# Nanobody mutations at the interface with a DUF1735 domain-containing protein

Target, a DUF1735 domain-containing protein: MAKFINFNIVGGYDVATGAADASLNGDNLVAVDGILNVKAEAGLGGEYNVVLQLTGGLSCRVTCSTDADATDPAASIPSASNYLALMKKAVNRAITANPGGVKASVILPLDSDDPNIKYDESLRVYWKDILIS

Starting nanobody (numbered sequentially, not by an antibody scheme): QVQLVESGGGLVQPGGSLRLSCAASGFISSLPLLSWVRQAPGEGFEWVSSITKDGRIRDGDSAKGRFTTSRDDAKNTLYLQMSNLQPEDTGVYYCATADGRDYGYESASWGQGTQVTVSS

Predicted structure:
């Protein structure tokens, strides 16, 4: 099992402040040993999130968007059916991954209902925000 | 913290309309986000709609074309005008606002909810 899962952020956007935040960009690591459970949900603004319940009474909320630019994730929500379930599956896959190093990146699936589509940049989904609270 | 009280729920027939209200104890214009969330019996929460501090409205799939979200800053009240209601719209409707930086459900301030029942 990986020691960390990684959320690589592109076009970081701080949902809480409503502003672009380039300091979020790149790798954001969460220790696997600290994760108690995983869920995926639409947040209060409608944006799609995974929520990691962490030890110590903390949680980690990671937000996605179909827009690569630093824009409000609620404006560009994945349209595919069951995408929240796919987000949760992607996180669980990374948690149980057996990488050659100490981290496993959480790879978001394409925004598509067609399982035969394997690559299409126009269907890519991006991590935008991560908040531990 | 802010207290929220929903009202306006009730029993309606399919195709009917209701207007829900959410009264806030503080200045509604200072809240970063106000949301309508519903819960059907035995189900999880479903986000219905939101309005941001700067007035941007976002509608979930269940609300598009049928529900209208608005607010009246002078009355500190959030509204949800629901039309063409169907049995699948039955549930408890809550208003909620983020408290601080976390827009998640566990950190939000919630009202007590108002029951909407759509039944022939």
């Amino acid at each position: 099992m990986a020691k960390f899962i990684n959320f690589n952020i592109v076009g970081g956007y701080d949902v809480a402040t409503g502003a672009a935040d380039a300091s979020l960009n790149g790798d954001n690591l969460v220790a696997v040993d600290g994760i108690l459970n995983v869920k995926a949900e639409a947040g209060l603004g409608g944006e799609y999130n995974v929520v990691l319940q962490l030890t110590g009474g903390l949680s980690c909320r990671v937000t996605c968007s179909t827009d690569a630019d630093a824009t409000d994730p609620a404006a560009s929500i994945p349209s595919a059916s069951n995408y929240l379930a796919l987000m949760k599956k992607a996180v669980n896959r990374a948690i149980t991954a057996n990488p050659g190093g100490v981290k496993a990146s959480v790879i978001l699936p394409l925004d598509s209902d067609d399982p035969n589509i394997k690559y299409d940049e126009s269907l890519r989904v991006y991590w935008k925000d991560i908040l531990i609270s | 913290q802010v207290q929220l009280v929903e009202s306006g729920g009730g029993l309606v027939q399919p195709g009917g309309s209701l207007r829900l209200s959410c009264a806030a104890s503080g200045f509604i214009s200072s809240l970063p986000l106000l949301s309508w969330v519903r819960q059907a019996p035995g189900e999880g929460f479903e986000w219905v709609s939101s309005i941001t501090k700067d007035g941007r409205i976002r509608d979930g799939d269940s609300a598009k074309g049928r529900f209208t979200t608005s607010r009246d800053d002078a009355k500190n009240t959030l509204y949800l005008q629901m039309s063409n209601l169907q049995p699948e719209d039955t549930g408890v409707y809550y208003c909620a606002t983020a408290d601080g930086r976390d827009y998640g459900y566990e950190s939000a301030s919630w009202g007590q909810g108002t029951q909407v029942t759509v039944s022939s």

All structures and changes in binding described here are predictions, not measurements.

## CDR3 and the target surface around Leu44 and Arg61

The first mutant, R58M/Y103R, is computed to be favorable and becomes the parent sequence. In CDR3, Tyr103 lies against target Val15 and Ala16 and shares a backbone hydrogen bond with target Leu44. Arg103 keeps that bond and the Val15 contact, while adding a hydrogen bond to the Val15 backbone, a contact with target Glu47 and a salt bridge to target Asp72. In CDR2, Met58 rests on target Ala74, as Arg58 did. A long, positive side chain plausibly suits the acidic surroundings of position 103, although the two mutations are not tested separately.

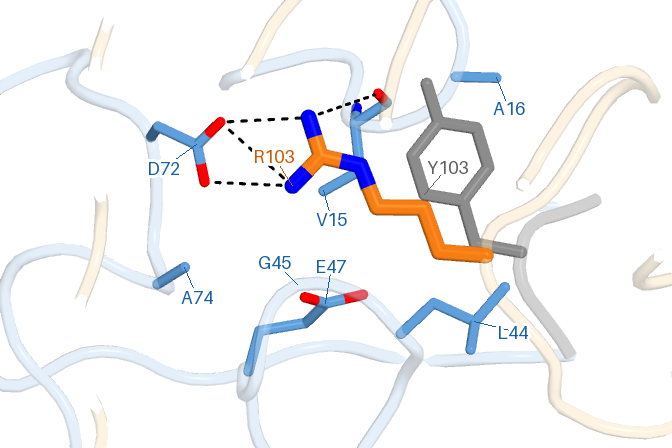
Y103R with target Val15, Leu44, Glu47 and Asp72, showing the old side chain in gray, the new one in orange and target residues in blue. Each close-up shows one of several predicted models, with close polar atoms joined by dashes; the description keeps to bonds found in a majority of the models.

With G104N/A108V, predicted binding is much weaker than for the parent sequence. Gly104 grazes target Glu41 and Arg61, and Asn104 grazes only Arg61. Val108 meets target Leu44 just as Ala108 does. Added bulk may strain CDR3, but these small contact changes do not explain so large a loss.

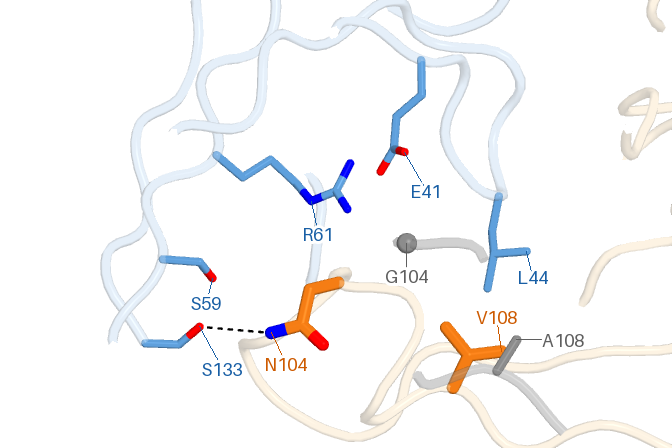
G104N and A108V with target Glu41, Leu44 and Arg61.

G104R underperforms in silico. Unlike glycine, the arginine presses against target Arg61 and hydrogen-bonds to target Ser133, and binder Arg101 gains contacts with target Thr17 and Gly18. The cost of bringing like charges together, or of fitting a long side chain into the loop, may outweigh these additions.

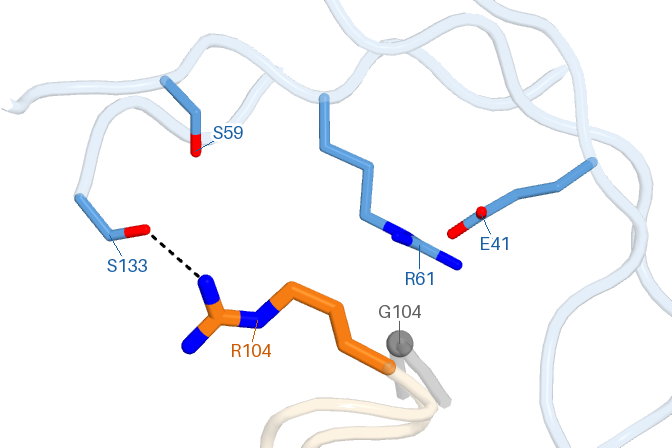
G104R with target Glu41, Arg61 and Ser133.

A98K/Y105F comes out behind in the prediction. Ala98 only brushes target Leu44, whereas Lys98 reaches target Ala16. Phe105 preserves the tyrosine's contacts with target Gly43 and Leu44. Either a charge beside a nonpolar residue or the missing hydroxyl could be responsible.

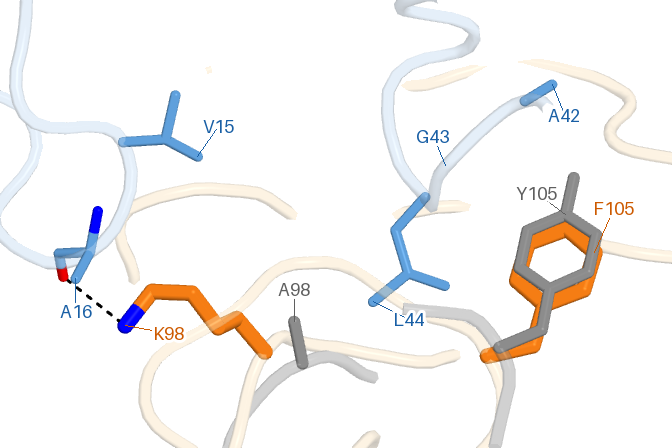
A98K and Y105F with target Ala16, Gly43 and Leu44.

D102S is predicted to be advantageous and joins the parent sequence. Asp102 forms a salt bridge with target Arg61 in the starting design, but by this stage merely rests against it. Ser102 makes only glancing contact with Arg61 and target Leu131. Meanwhile, in CDR1, Pro32 gains a contact with target Thr17 and Leu33 with target Gly45. Removing a charge that is no longer paired may let the nanobody settle more closely.

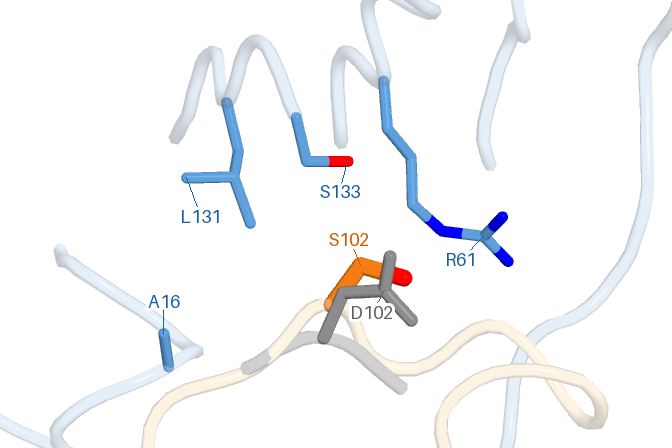
D102S with target Arg61 and Leu131.

R101D is computed to be strongly unfavorable. Arg101 skims target Ala16 and Leu131, while Asp101 sits against Leu131, a poor partner for a carboxylate. Binder Arg103 gains a salt bridge to target Glu47, but binder Pro32, Thr52 and Ala96 lose their respective contacts with target Thr17, Asp72 and Leu44. The charge reversal appears to disturb the fit well beyond its own site.

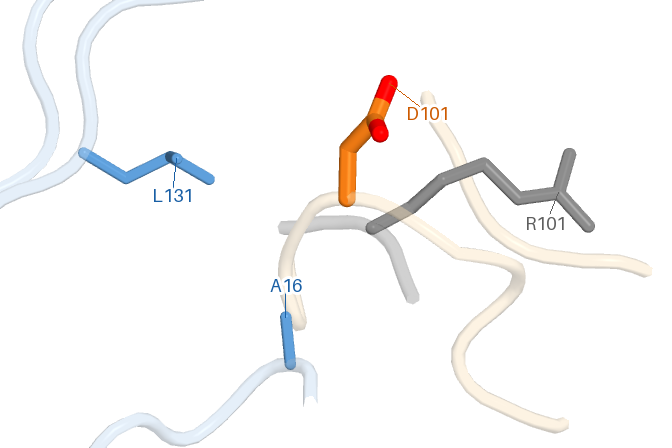
R101D with target Ala16 and Leu131.

## CDR1, CDR2 and the flanks of CDR3

For L33F/M58Y, the prediction is much weaker binding. Leu33 touches target Leu44 and Gly45, but Phe33 retains only Leu44. Tyr58 covers target Ala74 and Ala75, as Met58 does. Binder Trp47 loses its contact with Ala75, and binder Pro32 and Thr52 again part from the target. One or both new rings may shift the pose.

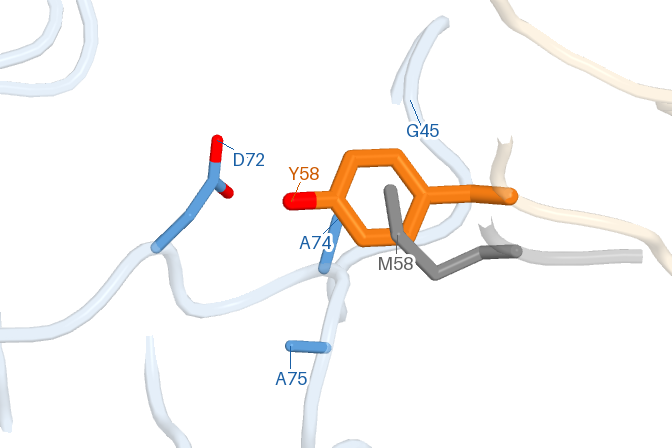
M58Y with target Asp72, Ala74 and Ala75.

R101Y/E106D falls far behind in the prediction. Tyr101 is as loosely engaged with target Ala16 and Leu131 as the arginine. Glu106 lies near the like charge of target Glu41, whereas Asp106 forms a salt bridge with target Lys39. Despite that local gain, binder Pro32, Leu33 and Thr52 all lose contacts. Both mutants lacking Arg101 fare badly, which hints that it supports the loop's shape or charge balance.

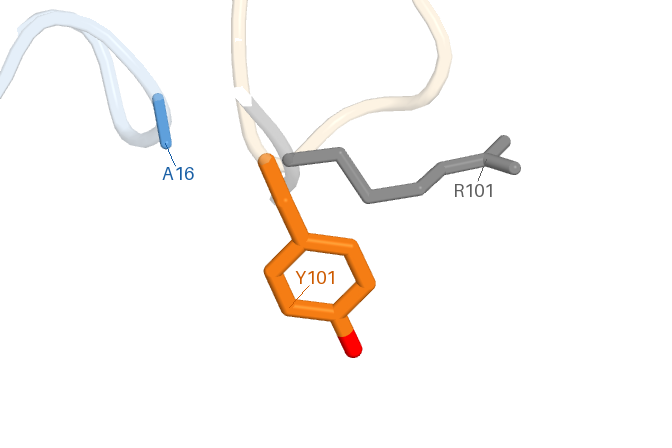
R101Y with target Ala16.

K53A/T97S is predicted to be damaging. Lys53 in CDR2 brushes target Thr17 and Gly18, which Ala53 no longer steadily reaches. Ser97, like Thr97, is only marginally in contact with target Leu44. Binder Pro32, Thr52 and Ala96 also disengage, so one or both of the original side chains may help to position their neighbors.

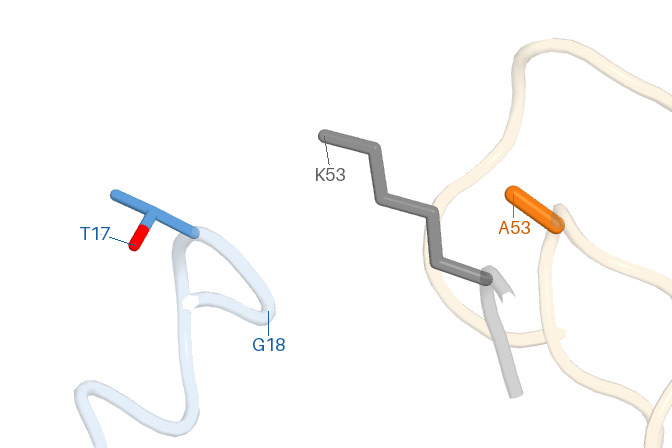
K53A with target Thr17 and Gly18.

P32F/M58L underperforms by a wide margin in silico. Pro32 rests on target Thr17, but Phe32 finds no stable partner. Leu58 only grazes target Ala74, where Met58 covers both Ala74 and Ala75. Each site loses contact, perhaps because neither new shape fits, and the blame cannot be divided.

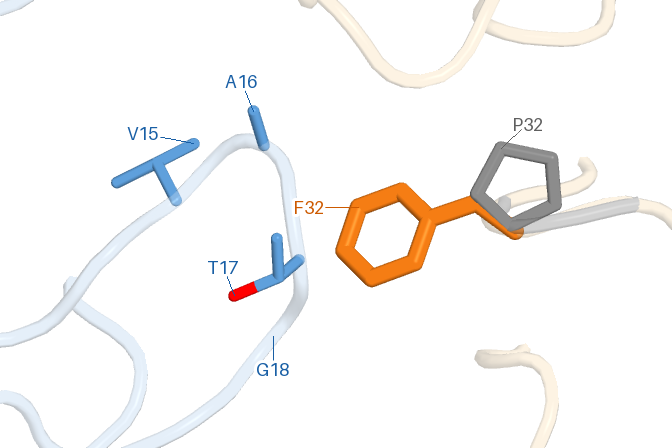
P32F with target Ala16 and Thr17, the old binder laid onto the new pose.

M58Y/G104S comes out ahead in the prediction, and both mutations enter the parent sequence. Tyr58 keeps the methionine's contacts with target Ala74 and Ala75, and Ser104 stays as lightly engaged with target Glu41 and Arg61 as glycine. Binder Lys53 gains a hydrogen bond to the backbone of target Thr17. A flat ring may cover the alanines well, and serine may steady the loop with little bulk, but neither effect is isolated.

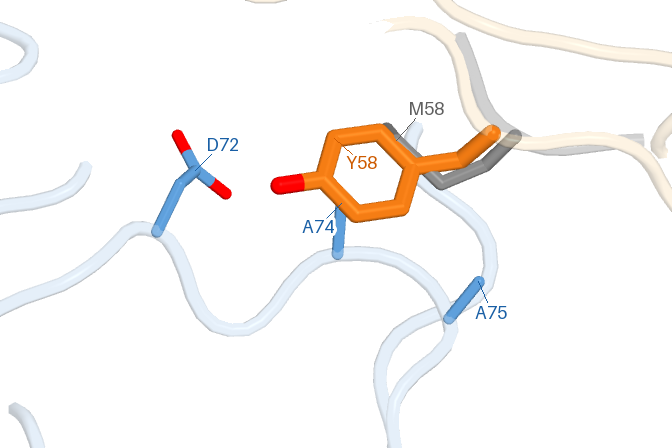
M58Y with target Asp72, Ala74 and Ala75.

On this parent sequence, L33F is computed to be unfavorable. Phe33 still meets target Leu44 and Gly45, but the binder loses the Lys53 hydrogen bond and the contacts of Pro32 with target Thr17 and Thr52 with target Asp72. The ring is probably too large for the space leucine fills. This suggests that Phe33 also contributes to the loss in L33F/M58Y.

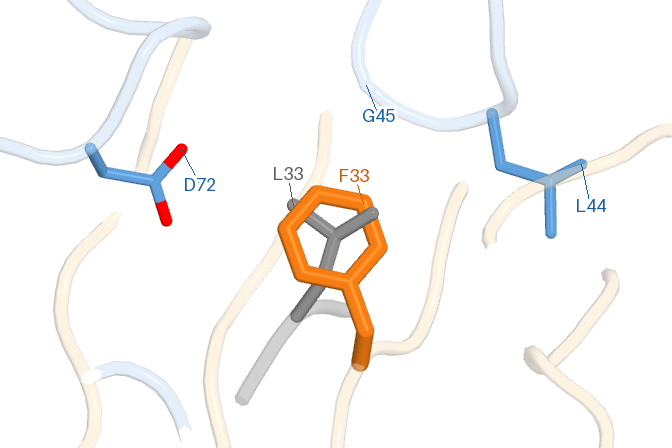
L33F with target Leu44, Gly45 and Asp72.

Predicted binding is weaker for P32S/L33F. Ser32 replaces the proline's contacts with target Ala16 and Thr17 with a hydrogen bond to the Ala16 backbone. Phe33 keeps the leucine's partners, but binder Lys53 loses its hydrogen bond and binder Ala96 leaves target Leu44. A smaller neighbor does not appear to offset the phenylalanine.

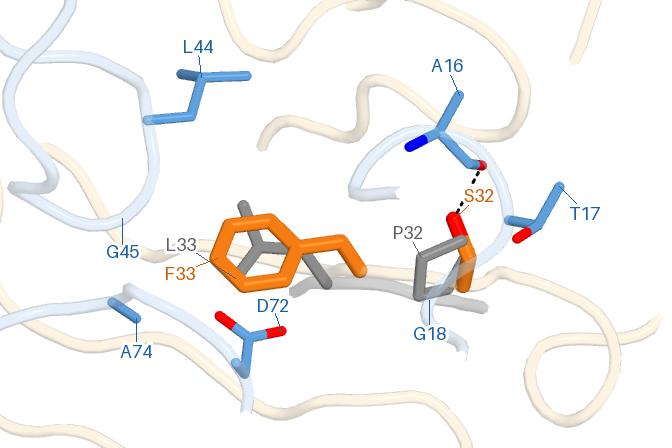
P32S and L33F with target Ala16, Thr17, Leu44 and Gly45.

## Contacts with the target loops at Ala16, Leu44 and Asp72

R103Y/S104T is predicted to be severely damaging. Tyr103 keeps only the contact with target Val15, giving up the arginine's hydrogen bonds, its contact with target Glu47 and its salt bridge to target Asp72. Thr104 leans more firmly on target Arg61 than serine does. Losing the Arg103 network is the likelier cause, although the branched threonine may contribute.

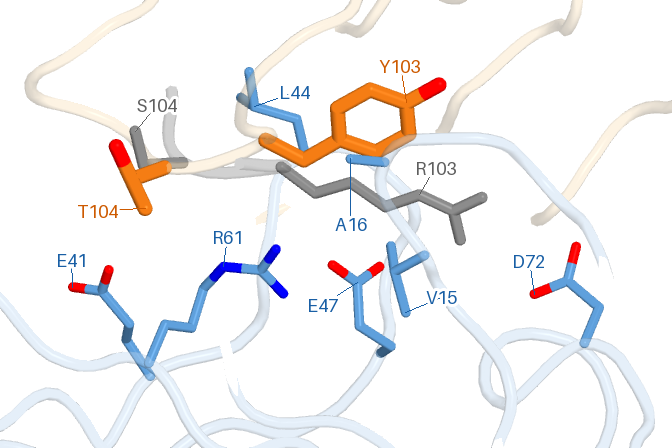
R103Y and S104T with target Val15, Leu44, Glu47, Arg61 and Asp72.

G100D/S104K is computed to be highly unfavorable. Gly100 shares a backbone hydrogen bond with target Ala16, whereas Asp100 has no lasting target contact. Lys104 trades the serine's light contacts for a hydrogen bond to target Ser133. Both the lost backbone bond and a long cation near target Arg61 are plausible costs.

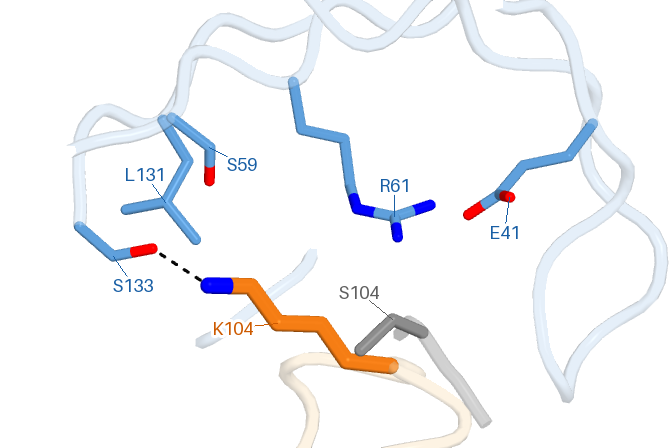
S104K with target Glu41, Arg61 and Ser133.

S50Y gives far weaker predicted binding. Ser50 in CDR2 hydrogen-bonds to the backbone of target Leu44. Tyr50 abandons that bond, lying instead against target Gly45 and Ala74 and hydrogen-bonding to target Asp72. Binder Pro32, Leu33 and Thr52 lose contacts, as though the ring wedges the surfaces apart.

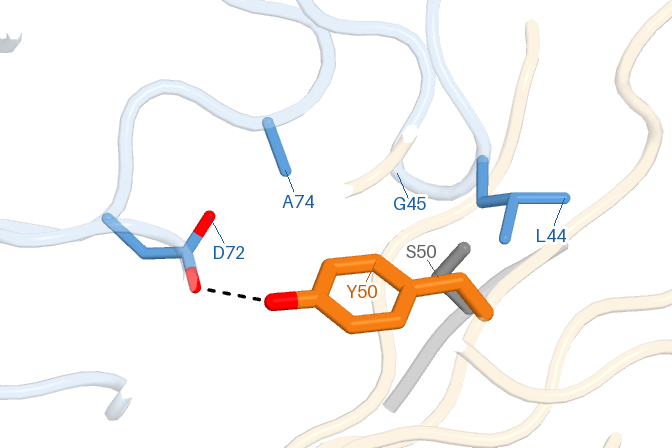
S50Y with target Leu44, Gly45, Asp72 and Ala74.

I57T/G100R comes out well behind in the prediction. Neither isoleucine nor threonine at position 57 steadily contacts the target. Arg100 only skims target Ala16 and lacks the glycine's backbone hydrogen bond. Replacements of either charge lose this bond, suggesting that it depends on glycine's small size or flexibility, though neither is tested alone.

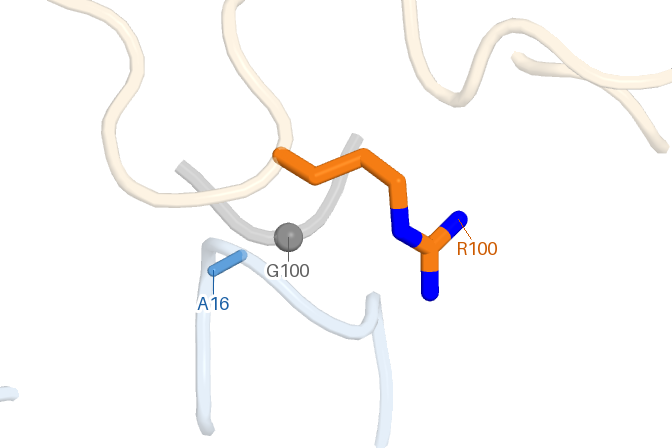
G100R with target Ala16.

P32S is predicted to be tolerated, with essentially no change, and the parent sequence keeps its proline. Pro32 lies against target Ala16 and Thr17, while Ser32 hydrogen-bonds to the Ala16 backbone and still touches Thr17. Either compact residue seems to fit, which points to Phe33 as the liability in P32S/L33F.

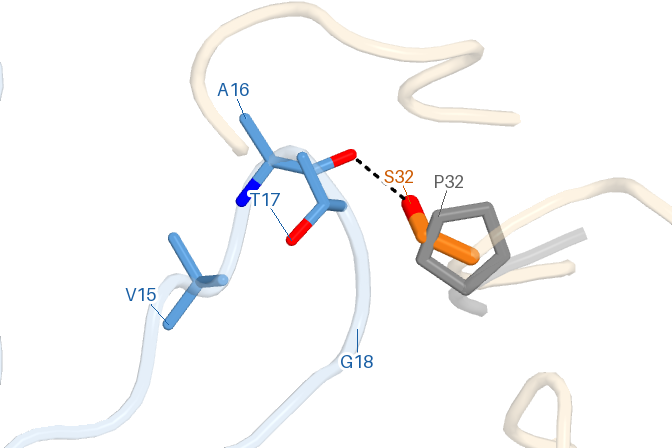
P32S with target Ala16 and Thr17.

## The resulting complex

The best design carries R58Y/D102S/Y103R/G104S. It far outperforms the starting nanobody in silico, and its interface is modelled with confidence.

Final sequence: QVQLVESGGGLVQPGGSLRLSCAASGFISSLPLLSWVRQAPGEGFEWVSSITKDGRIYDGDSAKGRFTTSRDDAKNTLYLQMSNLQPEDTGVYYCATADGRSRSYESASWGQGTQVTVSS

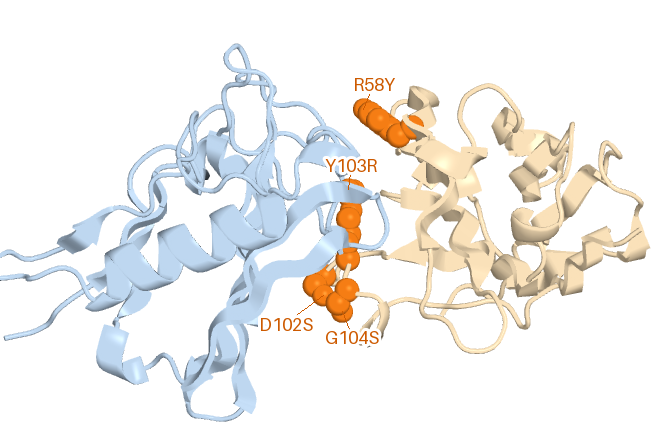
The whole final complex, with the target in pale blue, the binder in pale orange and side chains that differ from the start as orange spheres.

## What the target wants from a binder

The predictions favor an interface centered on target Leu44. Binder Ser35, Trp47, Ser50 and Arg103 hydrogen-bond to its backbone, while Leu33, Ala96, Tyr105 and Ala108 surround the residue. Position 50 does best with its small hydroxyl side chain and position 33 with leucine; aromatic replacements are disfavored at both.

The favored binder also holds the neighboring target loops. Arginine at 103 links target Val15 and Leu44 to the acidic Asp72. Glycine at 100, proline or serine at 32 and lysine at 53 engage target Ala16 and Thr17, while tyrosine at 58 covers target Ala74 and Ala75. Near target Arg61, the predictions favor small, neutral residues at 102 and 104, with arginine retained at 101.

The changes to avoid are large or positive side chains at 104, an acid at 101, and mutations that break the backbone bonds of positions 50, 100 or 103. A new salt bridge or hydrogen bond is not enough to make a mutant favorable, especially when binder Pro32 and Thr52 lose hold of target Thr17 and Asp72.